Substitutions in a minibinder against a Nitrososphaerota PH domain-containing protein

The target was a PH domain-containing protein from Nitrososphaerota, possibly just one domain of it: MPDYDETMEAHLVSVWRESAKFFSLGGREGMLVLTDKHLYFIQKTKAKSAWWQAIRRRQALNFMKSKDVMILHDGYDEDNLKVDMENPKNEKLNFDDISDVWYDEKDWGSVLYIEYTHNGTAQKYQYSIAQDWVKYPMKDALKFMHVDWQPFVAFIKERQRITR

The starting binder had 68 residues: SKNMTKKERFIRDFELDVLYEILDYLSKKLARLIKQAEKKATKKVIEKIKYTIKQMNVSINRIKVLLE

Predicted complex (target, then binder):
């Protein structure tokens, strides 16, 4: 099944992606999807708004119990990913194009870094998982999560070894 | 953008109100941090400014998405 052999390994919502070369003013929020073949950043999804808000909250609650980012969410699978990739704003990255992947622990949250070359141009992105701690009226602004990026990084590096 | 149900519009408007309150809080926090930096621009104060701007940018992006 050549077109449908791709298997999702991690699906993270509420991910803020920003350029590491520039101040964060040009960042975008989306879903970060890791498969056995590619890394995706999904800015525009056909998944329903009510689903996404429910999954965002469930993800945040899960991270209060476990820092593991190798998670999946019911209601979004490889078929949904394929449909979303029809939108040109959504990005697919081959593991072979990634020149470096690592993470840092900041006081405010855990940050994933990915460096890659696209058409001869080096790009460096930072990824943070955003969470609303919504109480009315708001006293505690938007937060970013502490998570364990190590298995995510390790998965990508292992796939790079396999795919040459 | 698309036609929204009455329920969907209510949820969006509520989330917009929350985001506007978050931005108001962050604006005031940023103003305080800028005053601190004017007196003494330590690395810690500069990092707090950057973090606050990051929070504001996420909030602004969410507003843009809701208004599409």
């Amino acid at each position: 099944m050549p077109d449908y052999d791709e298997t999702m390994e991690a699906h993270l919502v509420s991910v803020w992606r920003e350029s590491a070369k520039f101040f964060s003013l040009g960042g975008r929020e989306g879903m970060l999807v890791l498969t056995d073949k590619h890394l995706y950043f999904i800015q525009k999804t056909k998944a329903k708004s009510a689903w996404w808000q429910a999954i965002r909250r469930r993800q945040a609650l899960n991270f209060m119990k476990s820092k593991d980012v190798m998670i999946l969410h019911d209601g979004y699978d490889e078929d949904n990913l394929k449909v979303d990739m029809e939108n040109p704003k959504n990005e697919k990255l081959n593991f072979d194009d990634i020149s470096d992947v690592w993470y840092d622990e900041k006081d405010w949250g855990s940050v994933l870094y990915i460096e890659y070359t696209h058409n001869g141009t080096a790009q460096k992105y930072q990824y943070s998982i955003a969470q609303d701690w919504v109480k009315y009226p708001m006293k505690d602004a938007l937060k970013f999560m502490h998570v364990d990026w190590q298995p995510f990084v390790a998965f990508i590096k292992e796939r790079q070894r396999i795919t040459r | 953008s698309k036609n929204m149900t009455k329920k969907e519009r209510f949820i969006r408007d509520f989330e917009l109100d929350v985001l506007y309150e978050i931005l108001d809080y962050l604006s005031k926090k940023l103003a305080r941090l800028i005053k601190q930096a004017e007196k003494k621009a330590t690395k810690k104060v500069i990092e707090k400014i950057k973090y606050t701007i990051k929070q504001m940018n996420v909030s602004i992006n969410r507003i843009k998405v809701l208004l599409e």

The target site combined hydrophobic residues (W16 on a strand; W108, M138, A141, L142 and F144 in loops) with charged ones, including E18, E29, K44 and D132. Binder helix 2 lay across the aromatics, while helix 1 met the target loop around M138. Every structure and every gain, loss or tie described here was estimated by computation, not measured. Each mutant was built on the baseline, meaning the best design up to that point.

1. The first mutant combined K54F and R62Y. Binder K54 had rested against target W16, W108 and F144, with a salt bridge to E18 and a hydrogen bond to S128. Binder R62 had paired with target E29 and D132. As I read it, the predicted result was a large loss for binding, so the start remained the baseline. No reliable pose emerged. Removing both positive charges opposite acidic residues may have been too costly.

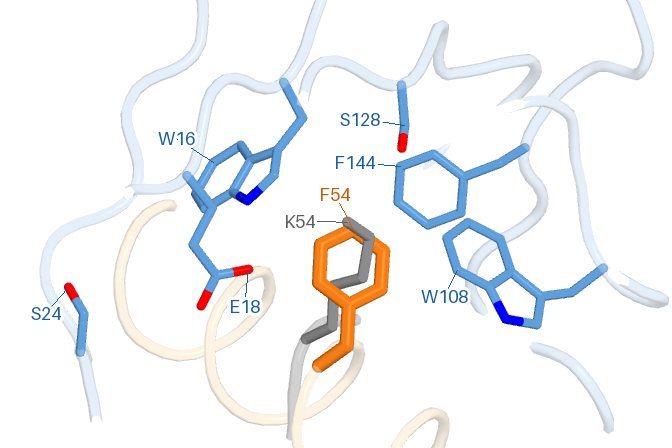
K54F among target W16, E18, W108 and F144, with the old side chain gray, the new one orange and target residues blue. Only one of the repeated predictions is pictured each time, with dashes for its possible hydrogen bonds; the text follows the consensus of the predictions, so the two can differ.

2. Next came V18W and K54W, replacing a valine that touched target M138 and the same lysine. This variant was predicted to lose affinity and was dropped. Its placement was uncertain, though two bulky indoles may have been hard to accommodate.

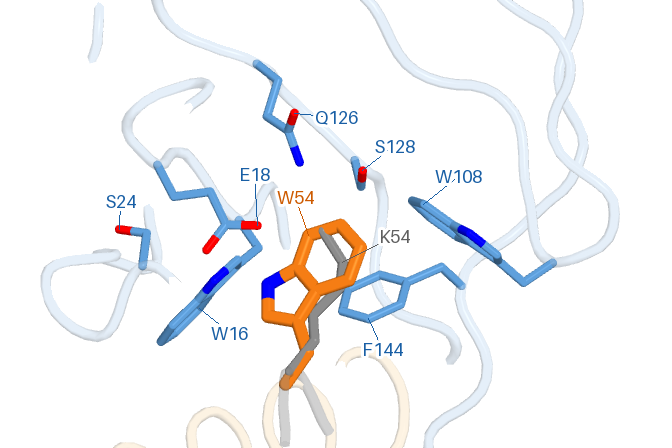
K54W beside target W16, E18, W108 and F144.

3. D24E changed a residue without a lasting target contact, and V58F one that touched target W16, L142 and F144. Set against the baseline, this mutant was a stronger predicted binder, and both substitutions were kept. Binder F58 retained those partners and also reached target E29 and A130, while binder N57 lost touch with target W16. The ring probably filled the space better, although D24E could have contributed.

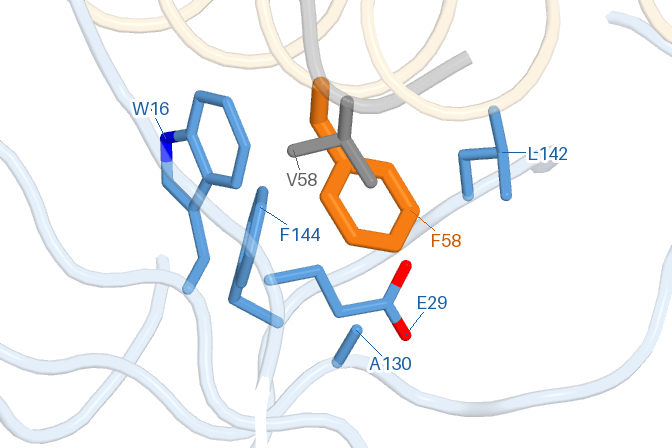
V58F with target W16, E29, A130, L142 and F144.

4. Y51E and I53M replaced a tyrosine lying against target W108 and F144 and an isoleucine against target F23. The prediction amounted to a heavy loss for binding, and neither was kept. With no dependable pose, I could only suspect that a carboxylate suited those aromatics poorly.

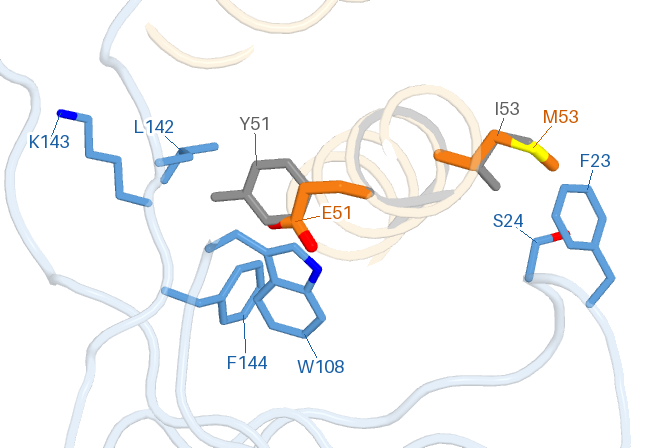
Y51E and I53M laid onto the earlier pose, near target F23, W108 and F144.

5. I22V and Y25F trimmed helix 1, where I22 had touched target M138 and A141, and Y25 target K139. Computed affinity fell sharply, and the baseline stood. The complex was too uncertain to explain why losing just a methyl and a hydroxyl cost so much.

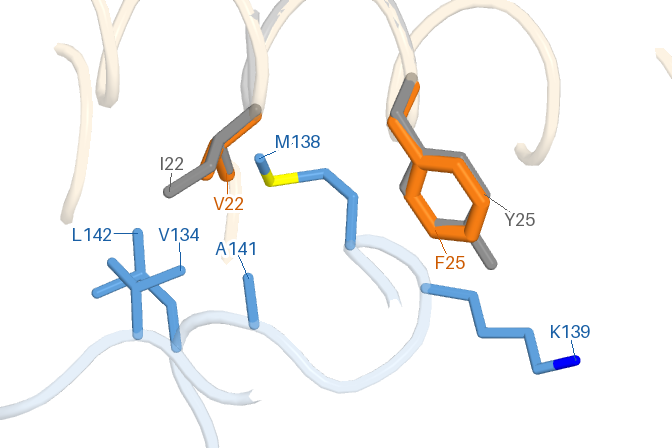
I22V and Y25F overlaid on the earlier pose, with target M138, K139 and A141.

6. V18I was paired with K54F. Binder V18 now touched target V134, while binder K54 lay among the target aromatics, bonded to E18 and S128. The mutant was modelled as roughly equivalent to the baseline and was not adopted. Binder I18 grazed target M138, and binder F54 sat against target W16, E18, W108 and F144. Ring packing may have offset the lost polar bonds, which also cast suspicion on R62Y in the first mutant.

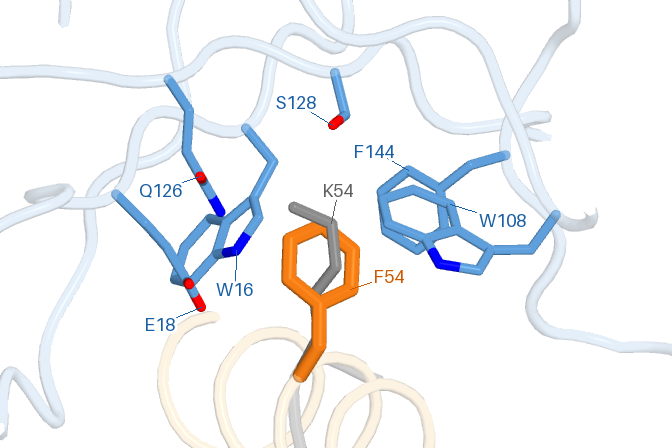
K54F with target W16, E18, W108, S128 and F144.

7. K54F was then combined with K48E, at a helix 2 lysine that had no regular target partner. I read this prediction as a major loss for binding, and the pair was discarded. No trustworthy pose was found. Since F54 had been tolerated alongside I18, K48E was the likelier culprit, perhaps by making the helix too negative for a site bearing several acids.

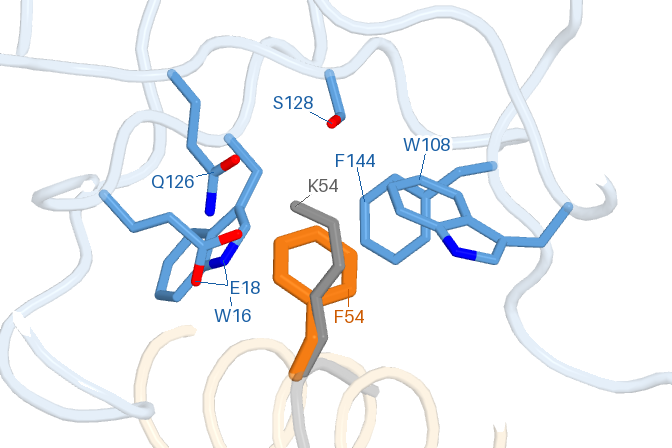
K54F placed on the earlier pose, amid target W16, E18, W108 and F144.

8. Y25W and R62H altered the tyrosine against target K139 and the arginine bridging target E29 and D132. The variant was expected to lose much of its affinity and was set aside. Its binding mode was unresolved, but histidine, shorter and mostly neutral, would probably struggle to engage both carboxylates.

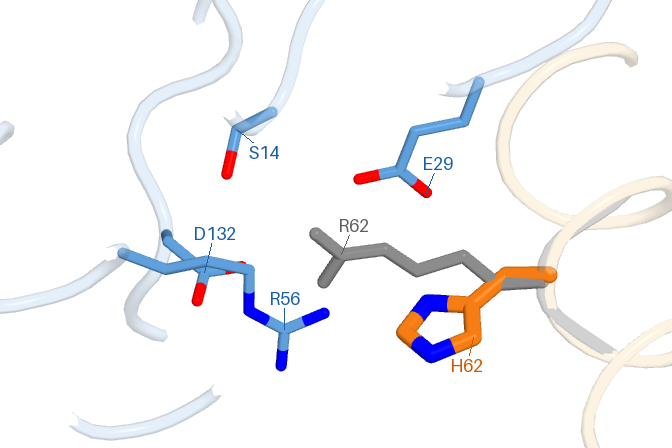
R62H superimposed on the earlier pose, near target E29, R56 and D132.

9. R62W and E68W replaced that same arginine and the binder's terminal glutamate, which had paired with target K44. Compared with the baseline, which stayed in place, this was a far weaker predicted binder. It could not be placed reliably. Tryptophan cannot form either residue's salt bridges, so both substitutions may have hurt.

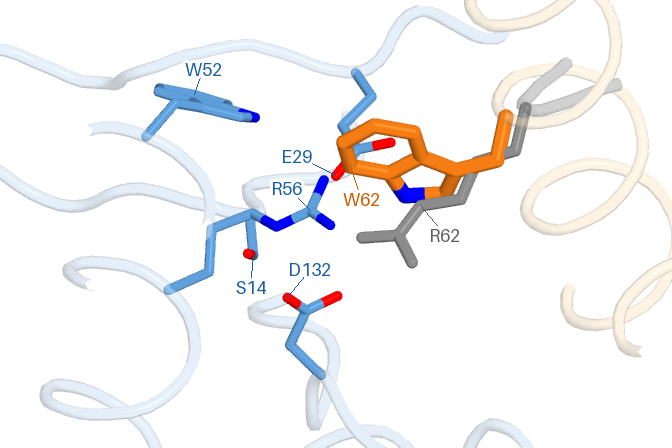
R62W laid onto the earlier pose, with target E29, W52, R56 and D132.

10. I11V shortened a residue that brushed target Q53, and I53K put a charge where isoleucine had met target F23. To my eye, the computed outcome was a large loss for binding, and neither went forward. No clear pose supported an explanation, though both mutants that replaced binder I53 fared badly, hinting that its branched hydrophobic shape mattered.

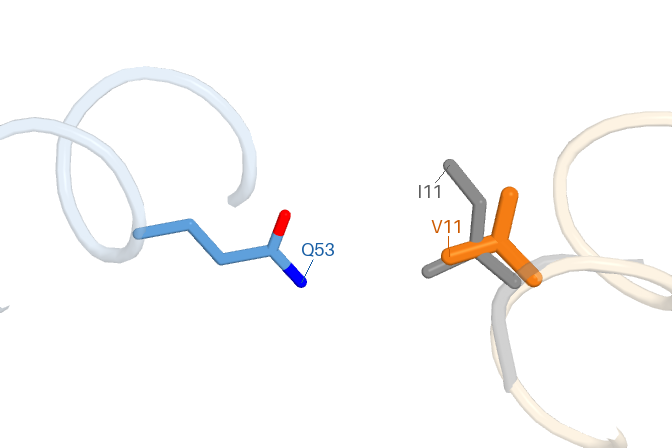
I11V overlaid on the earlier pose, beside target Q53.

11. E21F and F58K came together. Binder E21 had leaned on target M138, and binder F58 had occupied the patch around target W16, L142 and F144. Predicted affinity dropped steeply, leaving the baseline unchanged. The pose was uncertain, but burying a lysine in that largely nonpolar patch seemed the likeliest cost.

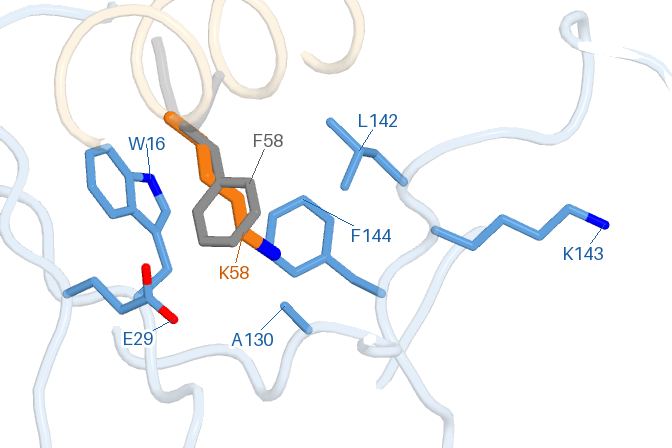
F58K set on the earlier pose, among target W16, E29, A130, L142 and F144.

12. F14Y changed a residue with no persistent target contact, while K54L removed the lysine bonded to target E18 and S128. This mutant was modelled as a stronger binder than the baseline and replaced it. Binder Y14 gained no steady partner, and binder L54 nestled against target W16, E18, W108 and F144. Leucine plausibly preserved the packing without the cost of burying a charge, though its effect was not separated from F14Y.

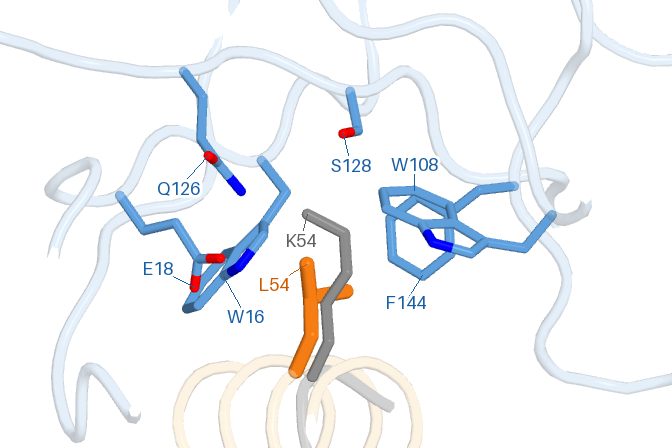
K54L surrounded by target W16, E18, W108 and F144.

13. E15S and Q55W followed. Binder E15 had only skimmed target Q53, whereas binder Q55 had touched target L142 and hydrogen-bonded to its backbone. I took the prediction as a severe loss for binding, and both were dropped. No convincing pose remained. Tryptophan may have been too large to reproduce glutamine's backbone bond.

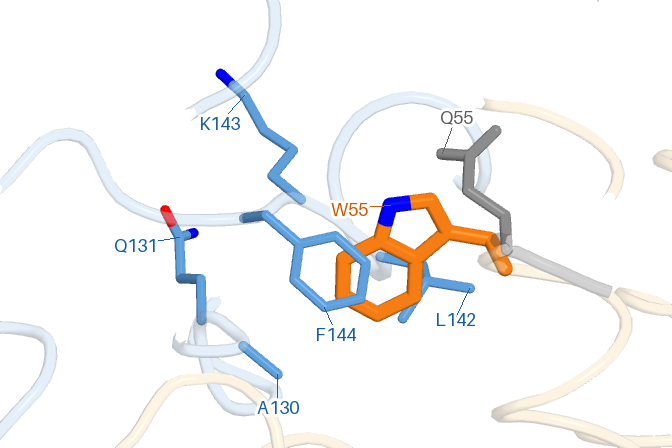
Q55W laid onto the earlier pose, near target L142, K143 and F144.

14. K50W replaced a lysine that by then lacked a steady target contact, and R62K the arginine paired with target E29 and D132. The variant was computed to lose a great deal of affinity and was not retained. Binder W50 grazed target F23, and binder K62 kept both salt bridges. Elsewhere, binder E47 approached the like-charged target D107, binder Q55 lost its packing against target L142, and binder F58 reached target D132. These shifts did not clearly explain the loss; arginine's broader hydrogen bonding may have mattered, or W50 may have nudged the helix.

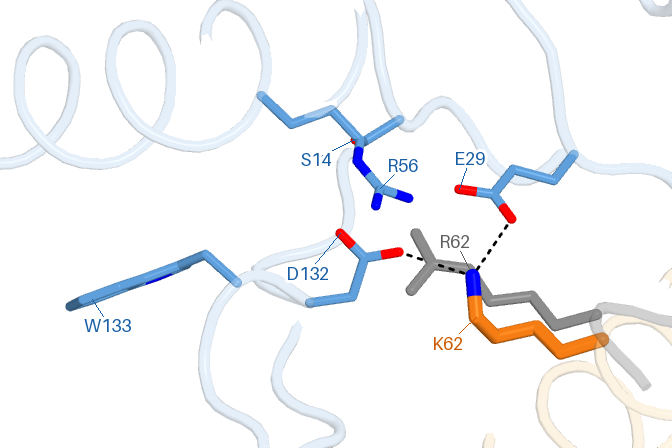
R62K with target E29, R56 and D132.

15. V18I returned with I60K. Binder V18 had lightly touched target Y136 and M138, and binder I60 had no consistent target partner. Against the baseline, this was a stronger predicted binder, and both substitutions were carried forward. Binder I18 merely brushed target Y136 and binder K60 made no stable contact, so the interface did not account for the gain.

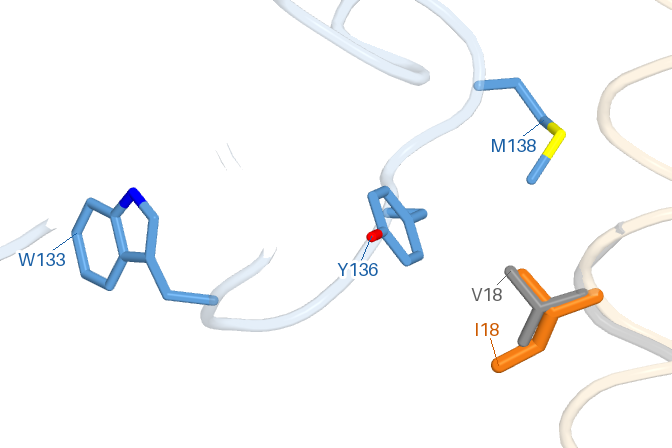
V18I near target W133, Y136 and M138.

16. I18V and F58V restored two starting valines, replacing the isoleucine near target Y136 and the ring in the target's W16 patch. The way I saw it, this was a large predicted loss for binding, so the baseline held. Binder V18 had no lasting contact, and binder V58 reached only target W16 and L142, losing E29, A130 and F144. That pointed to the missing ring, although the two reversions were not tested separately.

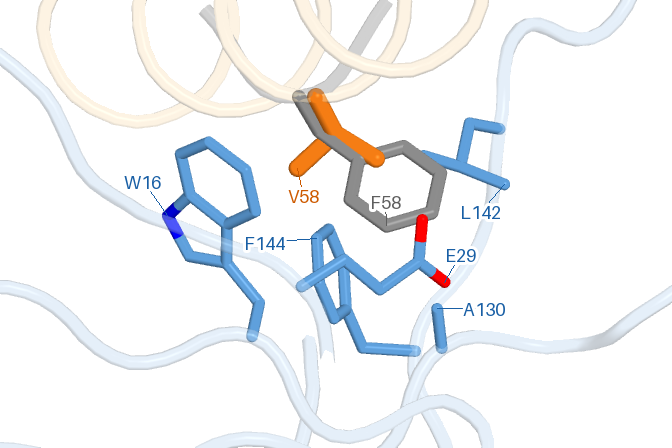
F58V with target W16, E29, A130, L142 and F144.

The best design overall was mutant 15, carrying F14Y, V18I, D24E, K54L, V58F and I60K. It had a confidently modelled interface and was predicted to bind far better than the start: SKNMTKKERFIRDYELDILYEILEYLSKKLARLIKQAEKKATKKVIEKIKYTILQMNFSKNRIKVLLE

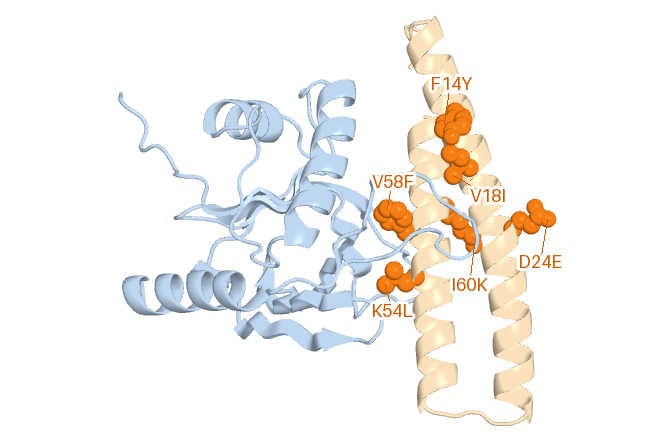
The final complex, with the target pale blue, the binder pale orange and side chains that differ from the start as orange spheres.

The predictions favored a hydrophobic face on binder helix 2: phenylalanine at 58 against target W16, L142 and F144, leucine at 54 among the target aromatics, and tyrosine at 51 against target W108 and F144. Around it, they favored keeping glutamine at 55 for the target L142 backbone, arginine at 62 for target E29 and D132, and possibly glutamate at 68 for target K44. On helix 1, binder E21, I22 and Y25 covered the target loop from M138 to A141.

They disfavored mutants with a charge at binder position 51, 53 or 58, a return to valine at 58, an acid at 48, tryptophan at 54 or 55, trimming at 22 and 25, or any tested replacement of R62, even lysine. Because the substitutions always came in pairs, each single-position preference remained an inference.